Target, AP complex subunit sigma: MLRFVLLFSRQGKLRLQQWYRAGAERDKRKAARELMQAVLARKPKMCSFLEWGELKVVYKRYASLYFCCAIEGADNELLTLELIHRYVELLDKYFGSVCELDIIFNFEKAYFILDEFVMGGEIQDTSKKSVLKAIEQADLLQEEDESPRSVLEEMGLA

Starting nanobody, numbered sequentially along the chain: QVQLVETGGGLVQAGGSLRLSCAASGSTFSIIAMGWFRQAPGKEREFVATIRWSGGNTYYADSVKGRFTISRDNGKNMVYLQMHSLKPEDTAIYYCAADVRIDGEPFSLEEYWGQGTQVTVSS

Modelled complex:
Amino acid sequence: MLRFVLLFSRQGKLRLQQWYRAGAERDKRKAARELMQAVLARKPKMCSFLEWGELKVVYKRYASLYFCCAIEGADNELLTLELIHRYVELLDKYFGSVCELDIIFNFEKAYFILDEFVMGGEIQDTSKKSVLKAIEQADLLQEEDESPRSVLEEMGLA
Amino acid sequence: QVQLVETGGGLVQAGGSLRLSCAASGSTFSIIAMGWFRQAPGKEREFVATIRWSGGNTYYADSVKGRFTISRDNGKNMVYLQMHSLKPEDTAIYYCAADVRIDGEPFSLEEYWGQGTQVTVSS
């Protein structure tokens, strides 16, 4: 089971955090800080896996950002790394040449994209096509709310 | 290689307006976003505004939202910062910046910077 996901900058600024287990906010803040420090202290050539208490941590750096997942001991690290890669690909497709500022200013969308294939710590449908369709459909609904002309086009009246 | 040249800085009274321009030249086809940062004396450089090269989405720092407007002209490779309701706190050197995708890897960008233009807002 996936226990949490963190996105943070090279400077240790937390950009996104998703927790799949109940816990005190103080404990979550402490865990996030300690894990960020541990990951940021690692050399670039070190492997993407580390032991962290009773959990395993899988992380990957994409330029200015670290993508970090904590999983239970029985979970598969390689599948978790594939999850990270897929999440990054979805962000890149959604934003078009994604950059860190896209995440900072659109954190709600970044959460939505993550939620499309991770629910309650269980990995859902990982099909790129299915996830991209859900995101695209949500975007169309948002654009319709902001544009009356889009309603007319959908109804076939334009 | 991308070169950036800012113009339009100067001295203005509080409550006044100013328009900054940034001209981009060189290998501009790879630009992902352009924007403005500023640095006041004794402070670190801070984000002001950015505009996506494709699609035109804009992002603003909270301190300038509603007062500043970023825009672009792709045909001229120009980005503009229209500043209204200027405050003494807006006094800084304003730097144009461009983010360029240097390979196909997500989040992998190279930043290019102009030399800066001084904006001074007198009370």
């Amino acid at each position: 089971m996936l226990r949490f996901v963190l996105l943070f900058s090279r400077q240790g600024k937390l950009r996104l955090q998703q927790w799949y287990r109940a816990g005190a906010e103080r404990d979550k803040r402490k865990a996030a800080r300690e894990l960020m420090q541990a990951v940021l202290a690692r050399k670039p050539k070190m492997c993407s896996f580390l032991e962290w208490g009773e959990l395993k941590v899988v992380y990957k750096r994409y330029a200015s950002l670290y993508f970090c997942c904590a999983i239970e001991g029985a979970d598969n690290e390689l599948l978790t790394l594939e999850l990270i890669h897929r999440y990054v690909e979805l962000l890149d497709k959604y934003f078009g040449s994604v950059c860190e500022l896209d995440i900072i200013f659109n954190f709600e969308k970044a959460y939505f994209i993550l939620d499309e294939f991770v629910m309650g710590g269980e990995i859902q449908d990982t099909s790129k096509k299915s996830v991209l369709k859900a995101i695209e459909q949500a975007d169309l609904l948002q654009e319709e709310d902001e544009s009356p002309r889009s309603v007319l086009e959908e109804m076939g009246l334009a | 290689q991308v070169q950036l040249v800012e113009t339009g800085g100067g001295l203005v009274q509080a409550g006044g307006s100013l328009r900054l321009s940034c001209a981009a030249s060189g290998s501009t086809f790879s630009i992902i976003a352009m924007g403005w940062f500023r640095q006041a004396p004794g402070k670190e450089r801070e984000f002001v505004a950015t505009i996506r090269w494709s699609g035109g989405n804009t992002y603003y720092a909270d301190s300038v939202k509603g007062r500043f407007t970023i825009s672009r002209d792709n045909g001229k490779n120009m980005v503009y910062l229209q500043m209204h309701s200027l405050k003494p706190e807006d006094t800084a050197i304003y730097y144009c910046a461009a983010d360029v995708r240097i390979d196909g890897e997500p989040f992998s960008l190279e930043e290019y910077w102009g030399q800066g233009t001084q904006v001074t807002v007198s009370s």

All structures and outcomes here are predicted rather than measured, and real binding may differ.

## Trial 1

Three binder mutations come together: arginine 52 to glutamate, tyrosine 59 to alanine and arginine 101 to phenylalanine. Arg52 and Arg101 form salt bridges with target Asp102 and Asp92 respectively, while Tyr59 lies against target Leu101 and Phe105.

Predicted binding is greatly reduced, and the starting design remains the template. The variant cannot be placed reliably. Losing both salt bridges and setting an acid near target Asp102 is a likely cause, though the mutations are not separated.

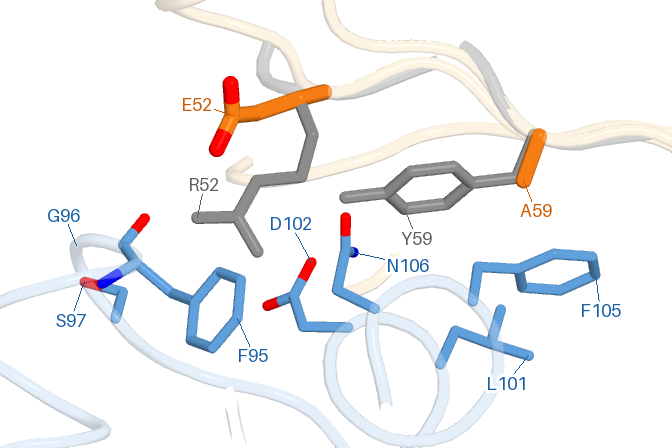
Arginine 52 to glutamate and tyrosine 59 to alanine, overlaid on the earlier pose, with old side chains gray, new ones orange and target residues, including Asp102 and Phe105, blue. Here and below, any dashes link polar atoms that lie close in one sampled model; the text counts only contacts that most of the models share.

## Trial 2

The binder changes are tyrosine 59 to tryptophan, phenylalanine 107 to asparagine and serine 108 to methionine. Tyr59 hydrogen-bonds to target Asp102 and Asn106, and Ser108 grazes target Ala63. Phe107, in CDR3, fills a target pocket that includes Tyr62, Leu65, Phe67, Val98 and Ile103.

This variant severely underperforms in silico and is dropped. No dependable pose emerges, but a small polar amide probably suits that hydrophobic pocket poorly.

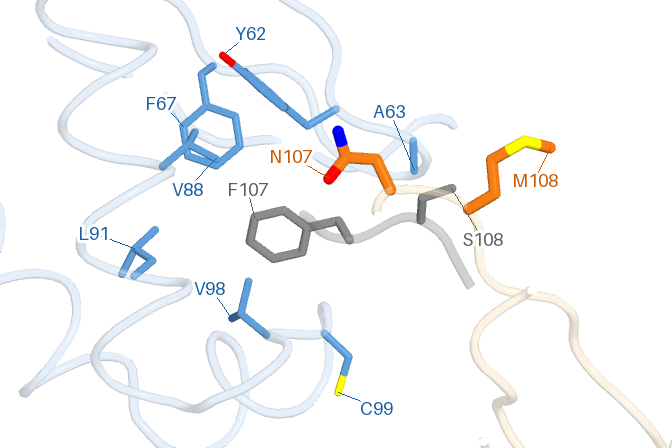
Phenylalanine 107 to asparagine and serine 108 to methionine, overlaid on the earlier pose beside target Tyr62, Ala63, Phe67 and Val98.

## Trial 3

Each binder CDR takes a mutation: alanine 33 to isoleucine, asparagine 57 to arginine and aspartate 99 to tryptophan. None of the old residues consistently touches the target.

The set is predicted to be beneficial and becomes the template. In a shifted pose, Ile33 meets target Cys99 and Trp99 meets target Leu101, while Arg57 stays free. The larger nonpolar side chains plausibly cover an underused hydrophobic patch, although no single mutation can be credited.

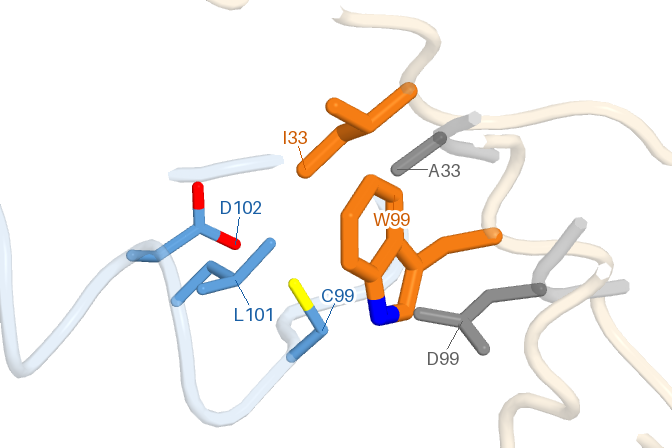
Alanine 33 to isoleucine and aspartate 99 to tryptophan, with target Cys99, Leu101 and Asp102.

## Trial 4

The mutation is isoleucine 32 to alanine in the binder's CDR1, where the isoleucine rests against target Ser97.

Predicted binding is reduced, so the template keeps Ile32. Alanine only brushes Ser97, and the pose moves, bringing binder Arg101 against that serine. In this template, the longer side chain may help steady the pose.

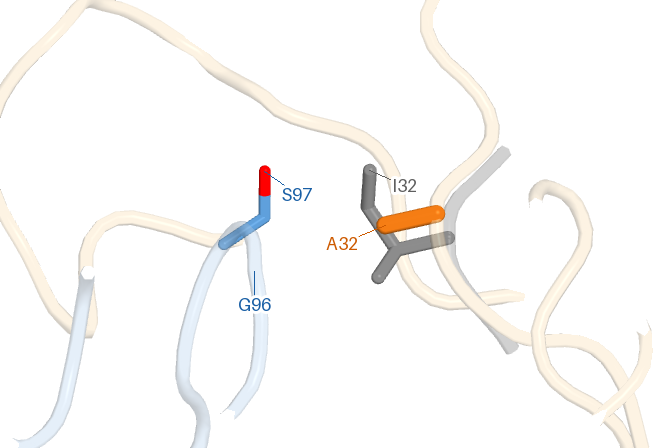
Isoleucine 32 to alanine, beside target Gly96 and Ser97.

## Trial 5

In the binder's CDR3, leucine 109 to glutamate replaces a side chain that contacts target Cys99.

The variant outperforms the template in silico and replaces it. Glu109 keeps the Cys99 contact and hydrogen-bonds to the backbone of target Glu100. Binder Arg101 also gains bonds to the target backbone at Ser97 and Val98. These additions apparently outweigh any repulsion between the two nearby glutamates.

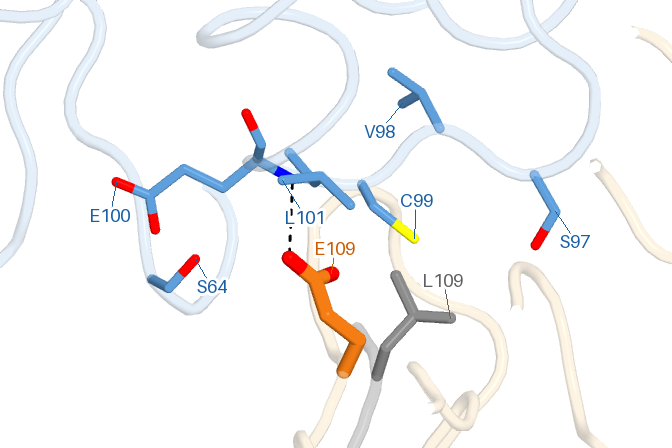
Leucine 109 to glutamate, with target Ser97, Val98, Cys99 and Glu100.

## Trial 6

This trial pairs serine 108 to glycine with glutamate 111 to methionine in the binder's CDR3. Ser108 lightly touches target Ala63, and Glu111 has no lasting contact.

Predicted binding is improved, and both mutations enter the template. The contacts are essentially unchanged and do not explain the gain. Glycine might ease the backbone geometry next to binder Phe107, or removing a negative charge might suit this acidic site.

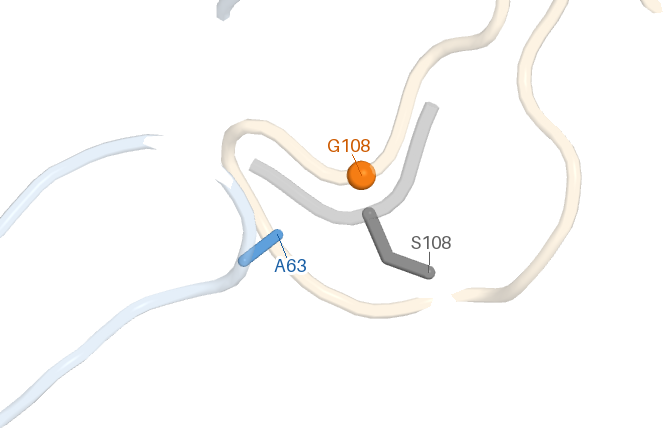
Serine 108 to glycine, next to target Ala63.

## Trial 7

The binder receives serine 54 to isoleucine in CDR2 and isoleucine 102 to arginine in CDR3. Neither old residue holds a contact with the target.

The pair is predicted to be deleterious and is not kept. Neither new side chain engages the target, and although binder Ile32 gains a contact with target Ser97, the contacts leave the loss unexplained.

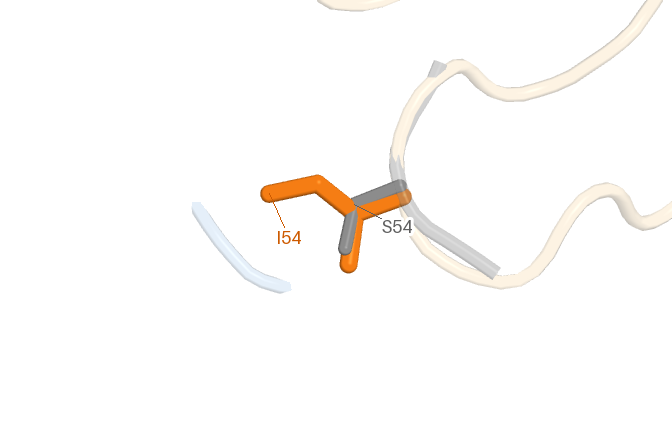
Serine 54 to isoleucine, with the old binder overlaid on the new pose and no target residue near enough to draw.

## Trial 8

Isoleucine 32 to alanine is tried on the current template, where binder Ile32 lies against target Cys99.

The mutation is predicted to be roughly neutral, and the template stands. Ala32 only skims target Ser97 and Cys99. Meanwhile binder Arg57 gains hydrogen bonds to target Tyr94 and Asn106, and binder Arg101 trades a bond to Ser97 for a salt bridge with target Asp92. These may offset the lost packing, and the contrast with trial 4 suggests that position 32 depends on its surroundings.

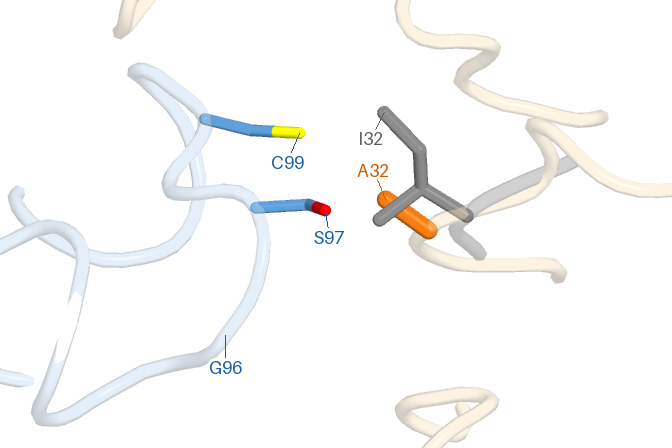
Isoleucine 32 to alanine, with target Gly96, Ser97 and Cys99.

## Trial 9

The binder mutations are tyrosine 59 to aspartate, arginine 101 to isoleucine and glutamate 109 to leucine. Tyr59 contacts target Phe105 and Asn106. Arg101 hydrogen-bonds to the target backbone at Ser97 and Val98, as Glu109 does at Glu100.

The variant underperforms by a wide margin in silico and is discarded. Its pose is too uncertain to read. Isoleucine and leucine side chains cannot supply those hydrogen bonds, and aspartate offers Phe105 no ring, so several losses probably add up.

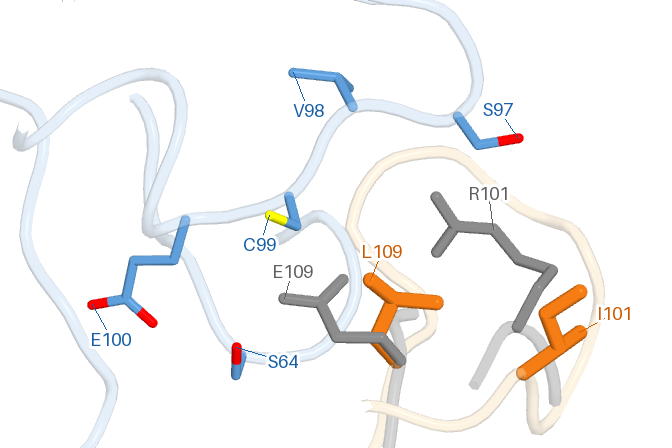
Glutamate 109 to leucine and arginine 101 to isoleucine, with target Ser97, Val98, Cys99 and Glu100.

## Trial 10

Serine 54 to isoleucine is now made alone, at a binder position with no stable target contact.

Predicted binding is reduced, and Ser54 stays. Ile54 also makes no stable contact. Elsewhere, binder Arg101 loses a bond to target Ser97 and binder Pro106 leaves target Asp92, while the framework picks up target Val151 and Leu152. The cost seems indirect, perhaps through the shape of CDR2, and could account for trial 7.

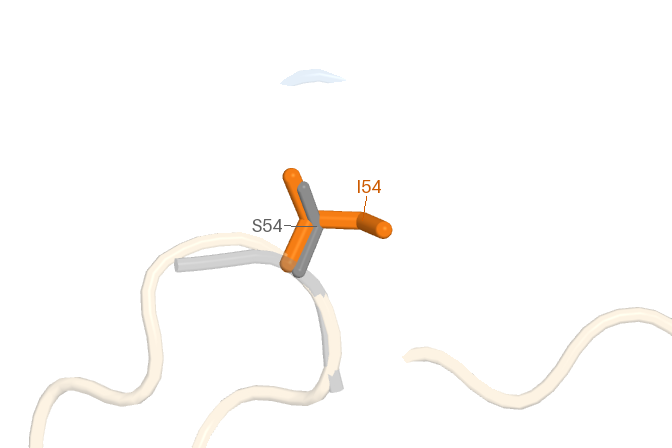
Serine 54 to isoleucine, with the old binder superposed on the new pose and no target residue within drawing range.

## Trial 11

Isoleucine 33 to tyrosine is combined with phenylalanine 107 to alanine. Binder Ile33 covers target Cys99 and Leu101, and binder Phe107 occupies the hydrophobic pocket.

The combination is predicted to be strongly deleterious and is set aside. The pose shifts, with Tyr33 keeping both contacts and adding a hydrogen bond to target Asp102. Ala107 retains its backbone bonds to target Ser64 and Val98 but packs only against Leu65. The emptied pocket is the likelier cause, suggesting that backbone bonds alone are not enough.

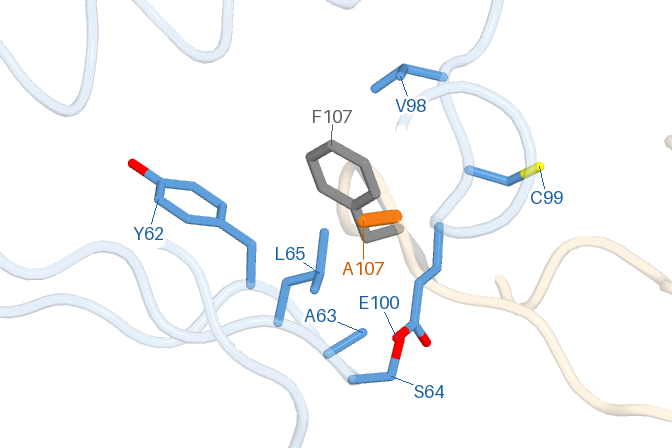
Phenylalanine 107 to alanine, among target Tyr62, Ser64, Leu65 and Val98.

## Trial 12

The binder takes isoleucine 32 to glycine, tyrosine 59 to isoleucine and glycine 108 to arginine. Ile32 touches target Cys99, Tyr59 engages target Phe105 and Asn106, and Gly108 just reaches target Ala63.

Predicted binding is sharply reduced, leaving the template as it is. Gly32 loses Cys99, while Arg108 leans on Ala63. Ile59 touches target Phe105 and Pro148 but cannot bond to Asn106, and binder Phe47 comes off Phe105. A looser hold around Phe105 may contribute, though the other mutations could too.

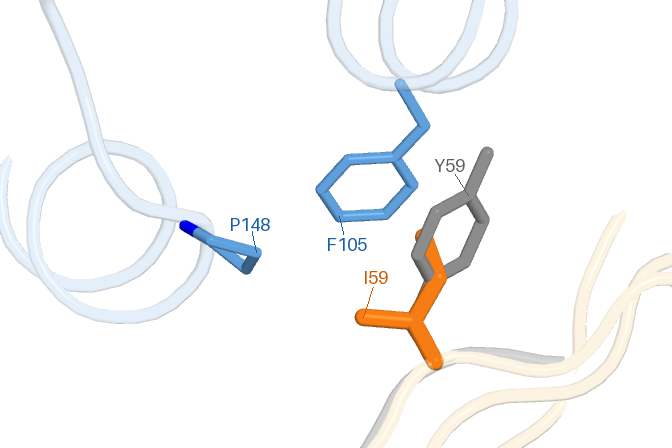
Tyrosine 59 to isoleucine near target Phe105 and Pro148, with the old binder overlaid on the new pose.

## Trial 13

The binder takes serine 30 to asparagine, isoleucine 32 to alanine and isoleucine 102 to arginine. Of the old residues, only Ile32 has a steady partner, target Cys99.

Together they outperform the template in silico and are carried forward. The new side chains hardly touch the target. Binder Arg101, however, gives up its bonds to target Ser97, forms a salt bridge with target Asp92 and settles against Cys99. That rearrangement may help, but the same salt bridge appears in neutral trial 8, so it is unlikely to be the whole explanation.

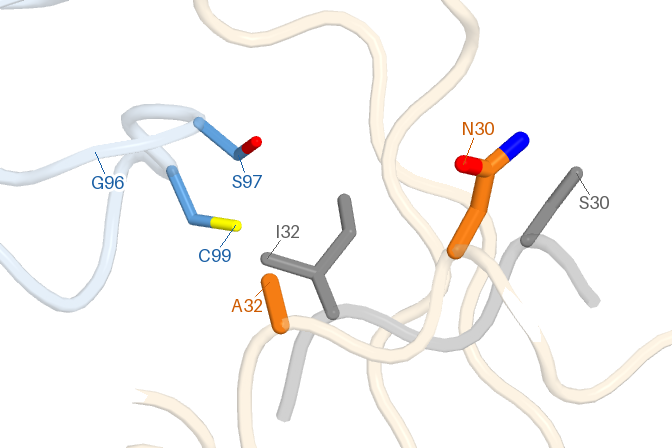
Isoleucine 32 to alanine and serine 30 to asparagine, with target Gly96, Ser97 and Cys99.

## Trial 14

The single mutation phenylalanine 107 to leucine changes the binder residue seated among target Tyr62, Leu65, Phe67 and Ile103.

It is predicted to be highly deleterious, and Phe107 is retained. Leucine preserves the backbone bonds and reaches target Val88, but loses target Phe67, Glu100 and Ile103. Binder Arg101 also loses contacts. Hydrophobicity alone appears insufficient, and the pocket probably needs the length and flat face of the ring.

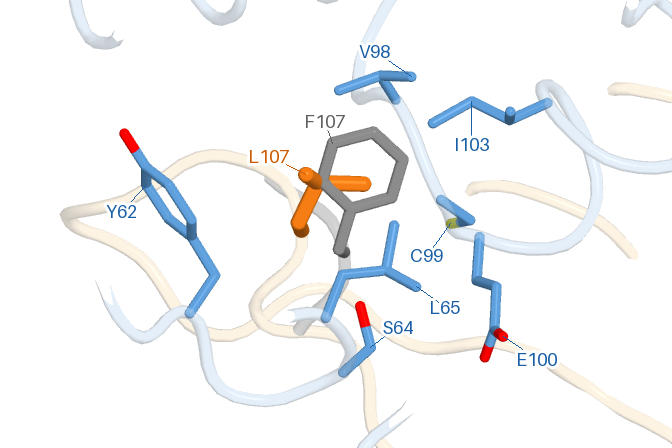
Phenylalanine 107 to leucine, with target Tyr62, Leu65, Val98 and Ile103.

## Trial 15

The binder's CDR2 receives arginine 52 to proline, glycine 55 to leucine and tyrosine 59 to tryptophan. Arg52 pairs with target Asp102 and bonds to the target backbone from Phe95 to Ser97. Gly55 is free, and Tyr59 contacts target Phe105 and Asn106.

Predicted binding is much reduced, and none is adopted. In a shifted pose, Pro52 and Leu55 have no steady partners, and Trp59 meets target Pro148 instead. Losing the arginine's polar network is a plausible cause, as in trial 1, and proline may also distort the loop.

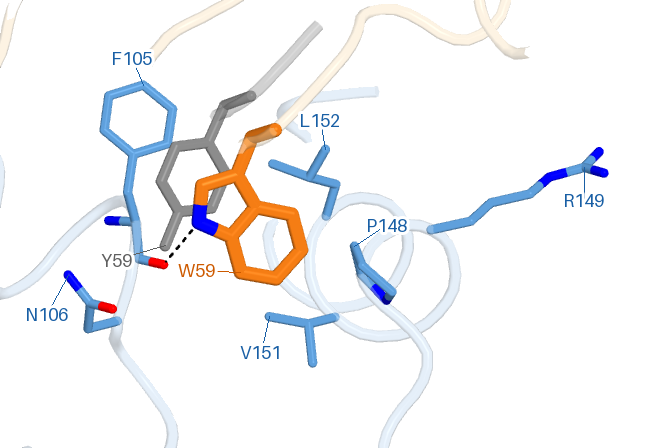
Tyrosine 59 to tryptophan, with target Phe105, Asn106 and Pro148.

## Trial 16

Arginine 57 to leucine accompanies proline 106 to isoleucine. Binder Arg57 grazes target Asn106, and binder Pro106 sits against target Val88 and Asp92.

The variant underperforms in silico and is not carried forward. Both replacements keep those contacts, but binder Phe107 loses its backbone bond to target Val98 while gaining target Leu91. Proline may hold CDR3 in shape for that bond, although its effect is not isolated.

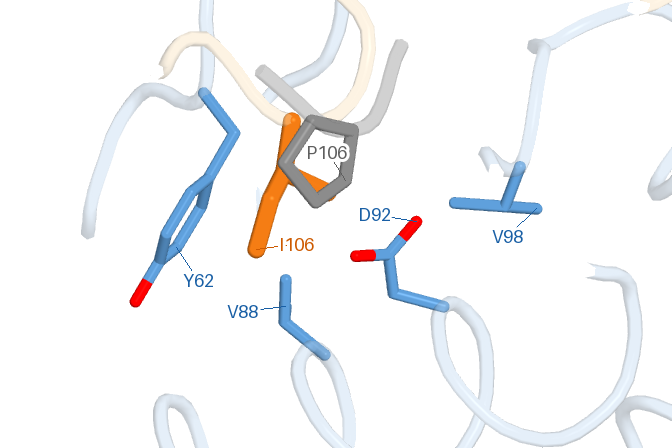
Proline 106 to isoleucine, with target Tyr62, Val88, Asp92 and Val98.

## Trial 17

Tryptophan 99 to tyrosine alters the binder CDR3 residue that covers target Leu101.

Predicted binding is greatly reduced, so Trp99 stays. Tyrosine still touches Leu101, and the contacts do not account for so large a drop. The broader indole may bury more surface or support the neighboring loops better.

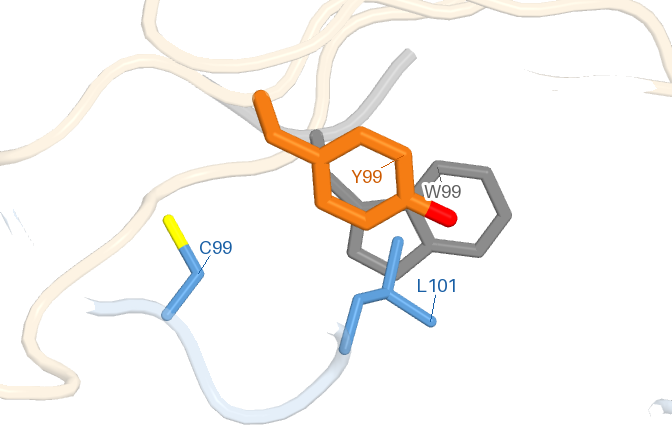
Tryptophan 99 to tyrosine, beside target Cys99 and Leu101.

## Trial 18

The binder mutations are alanine 32 to glycine and tyrosine 59 to threonine. Ala32 skims target Ser97 and Cys99, while Tyr59 rests on target Phe105 and hydrogen-bonds to target Asn106.

This pair is predicted to be deleterious, and the template is kept. Thr59 retains Phe105 but loses the Asn106 bond, and binder Ile33 and Arg101 both come away from Cys99. Threonine's shorter reach and a more flexible CDR1 could each contribute.

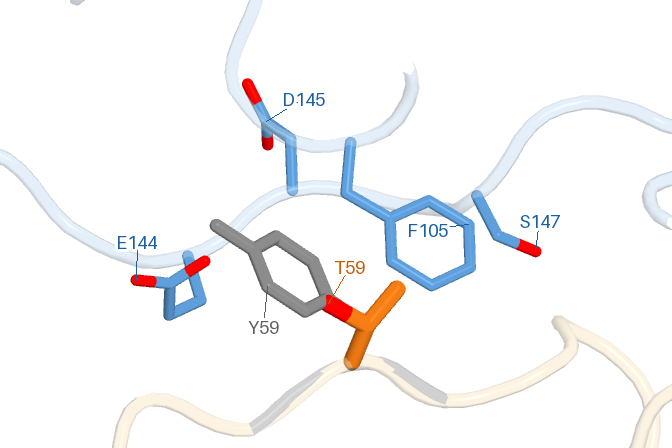
Tyrosine 59 to threonine near target Phe105, Glu144, Asp145 and Ser147, with the old binder overlaid on the new pose.

## The resulting design

The best design overall is the template from trial 13: QVQLVETGGGLVQAGGSLRLSCAASGSTFNIAIMGWFRQAPGKEREFVATIRWSGGRTYYADSVKGRFTISRDNGKNMVYLQMHSLKPEDTAIYYCAAWVRRDGEPFGEEMYWGQGTQVTVSS

It carries the mutations of trials 3, 5, 6 and 13, far outperforms the starting nanobody in silico, and has a confidently predicted interface.

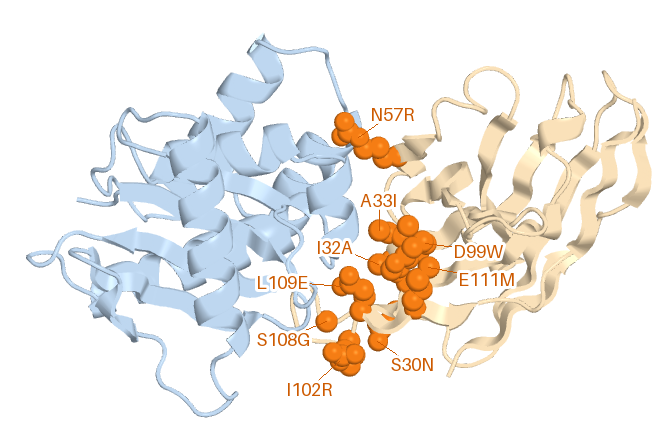
The whole final complex, with the target pale blue, the binder pale orange and side chains that differ from the start as orange spheres.

## What the predictions favor

The predictions favor phenylalanine at binder position 107, filling the target pocket of Tyr62, Leu65, Phe67, Val98 and Ile103 while its backbone pairs with target Ser64 and Val98. Proline and glycine flank it in the best design. Nearby, target Cys99 and Leu101 appear to want bulky nonpolar cover, supplied by binder Ile33 and Trp99. Target Phe105 is held by binder Phe47, Thr50 and Tyr59, whose hydroxyl can also reach target Asn106.

Around this core, the favored polar residues are arginines at binder positions 52 and 101, facing target Asp102 and Asp92, and glutamate at 109. All three also hydrogen-bond to the target backbone.

The clearest things to avoid are a smaller side chain at binder position 107, tyrosine at 99 and isoleucine at 54. Every variant replacing binder Arg52, Tyr59, Arg101 or Pro106 also underperforms in silico, though always alongside other mutations. Position 32 depends on context, so its predicted effect in one template may not carry over to another.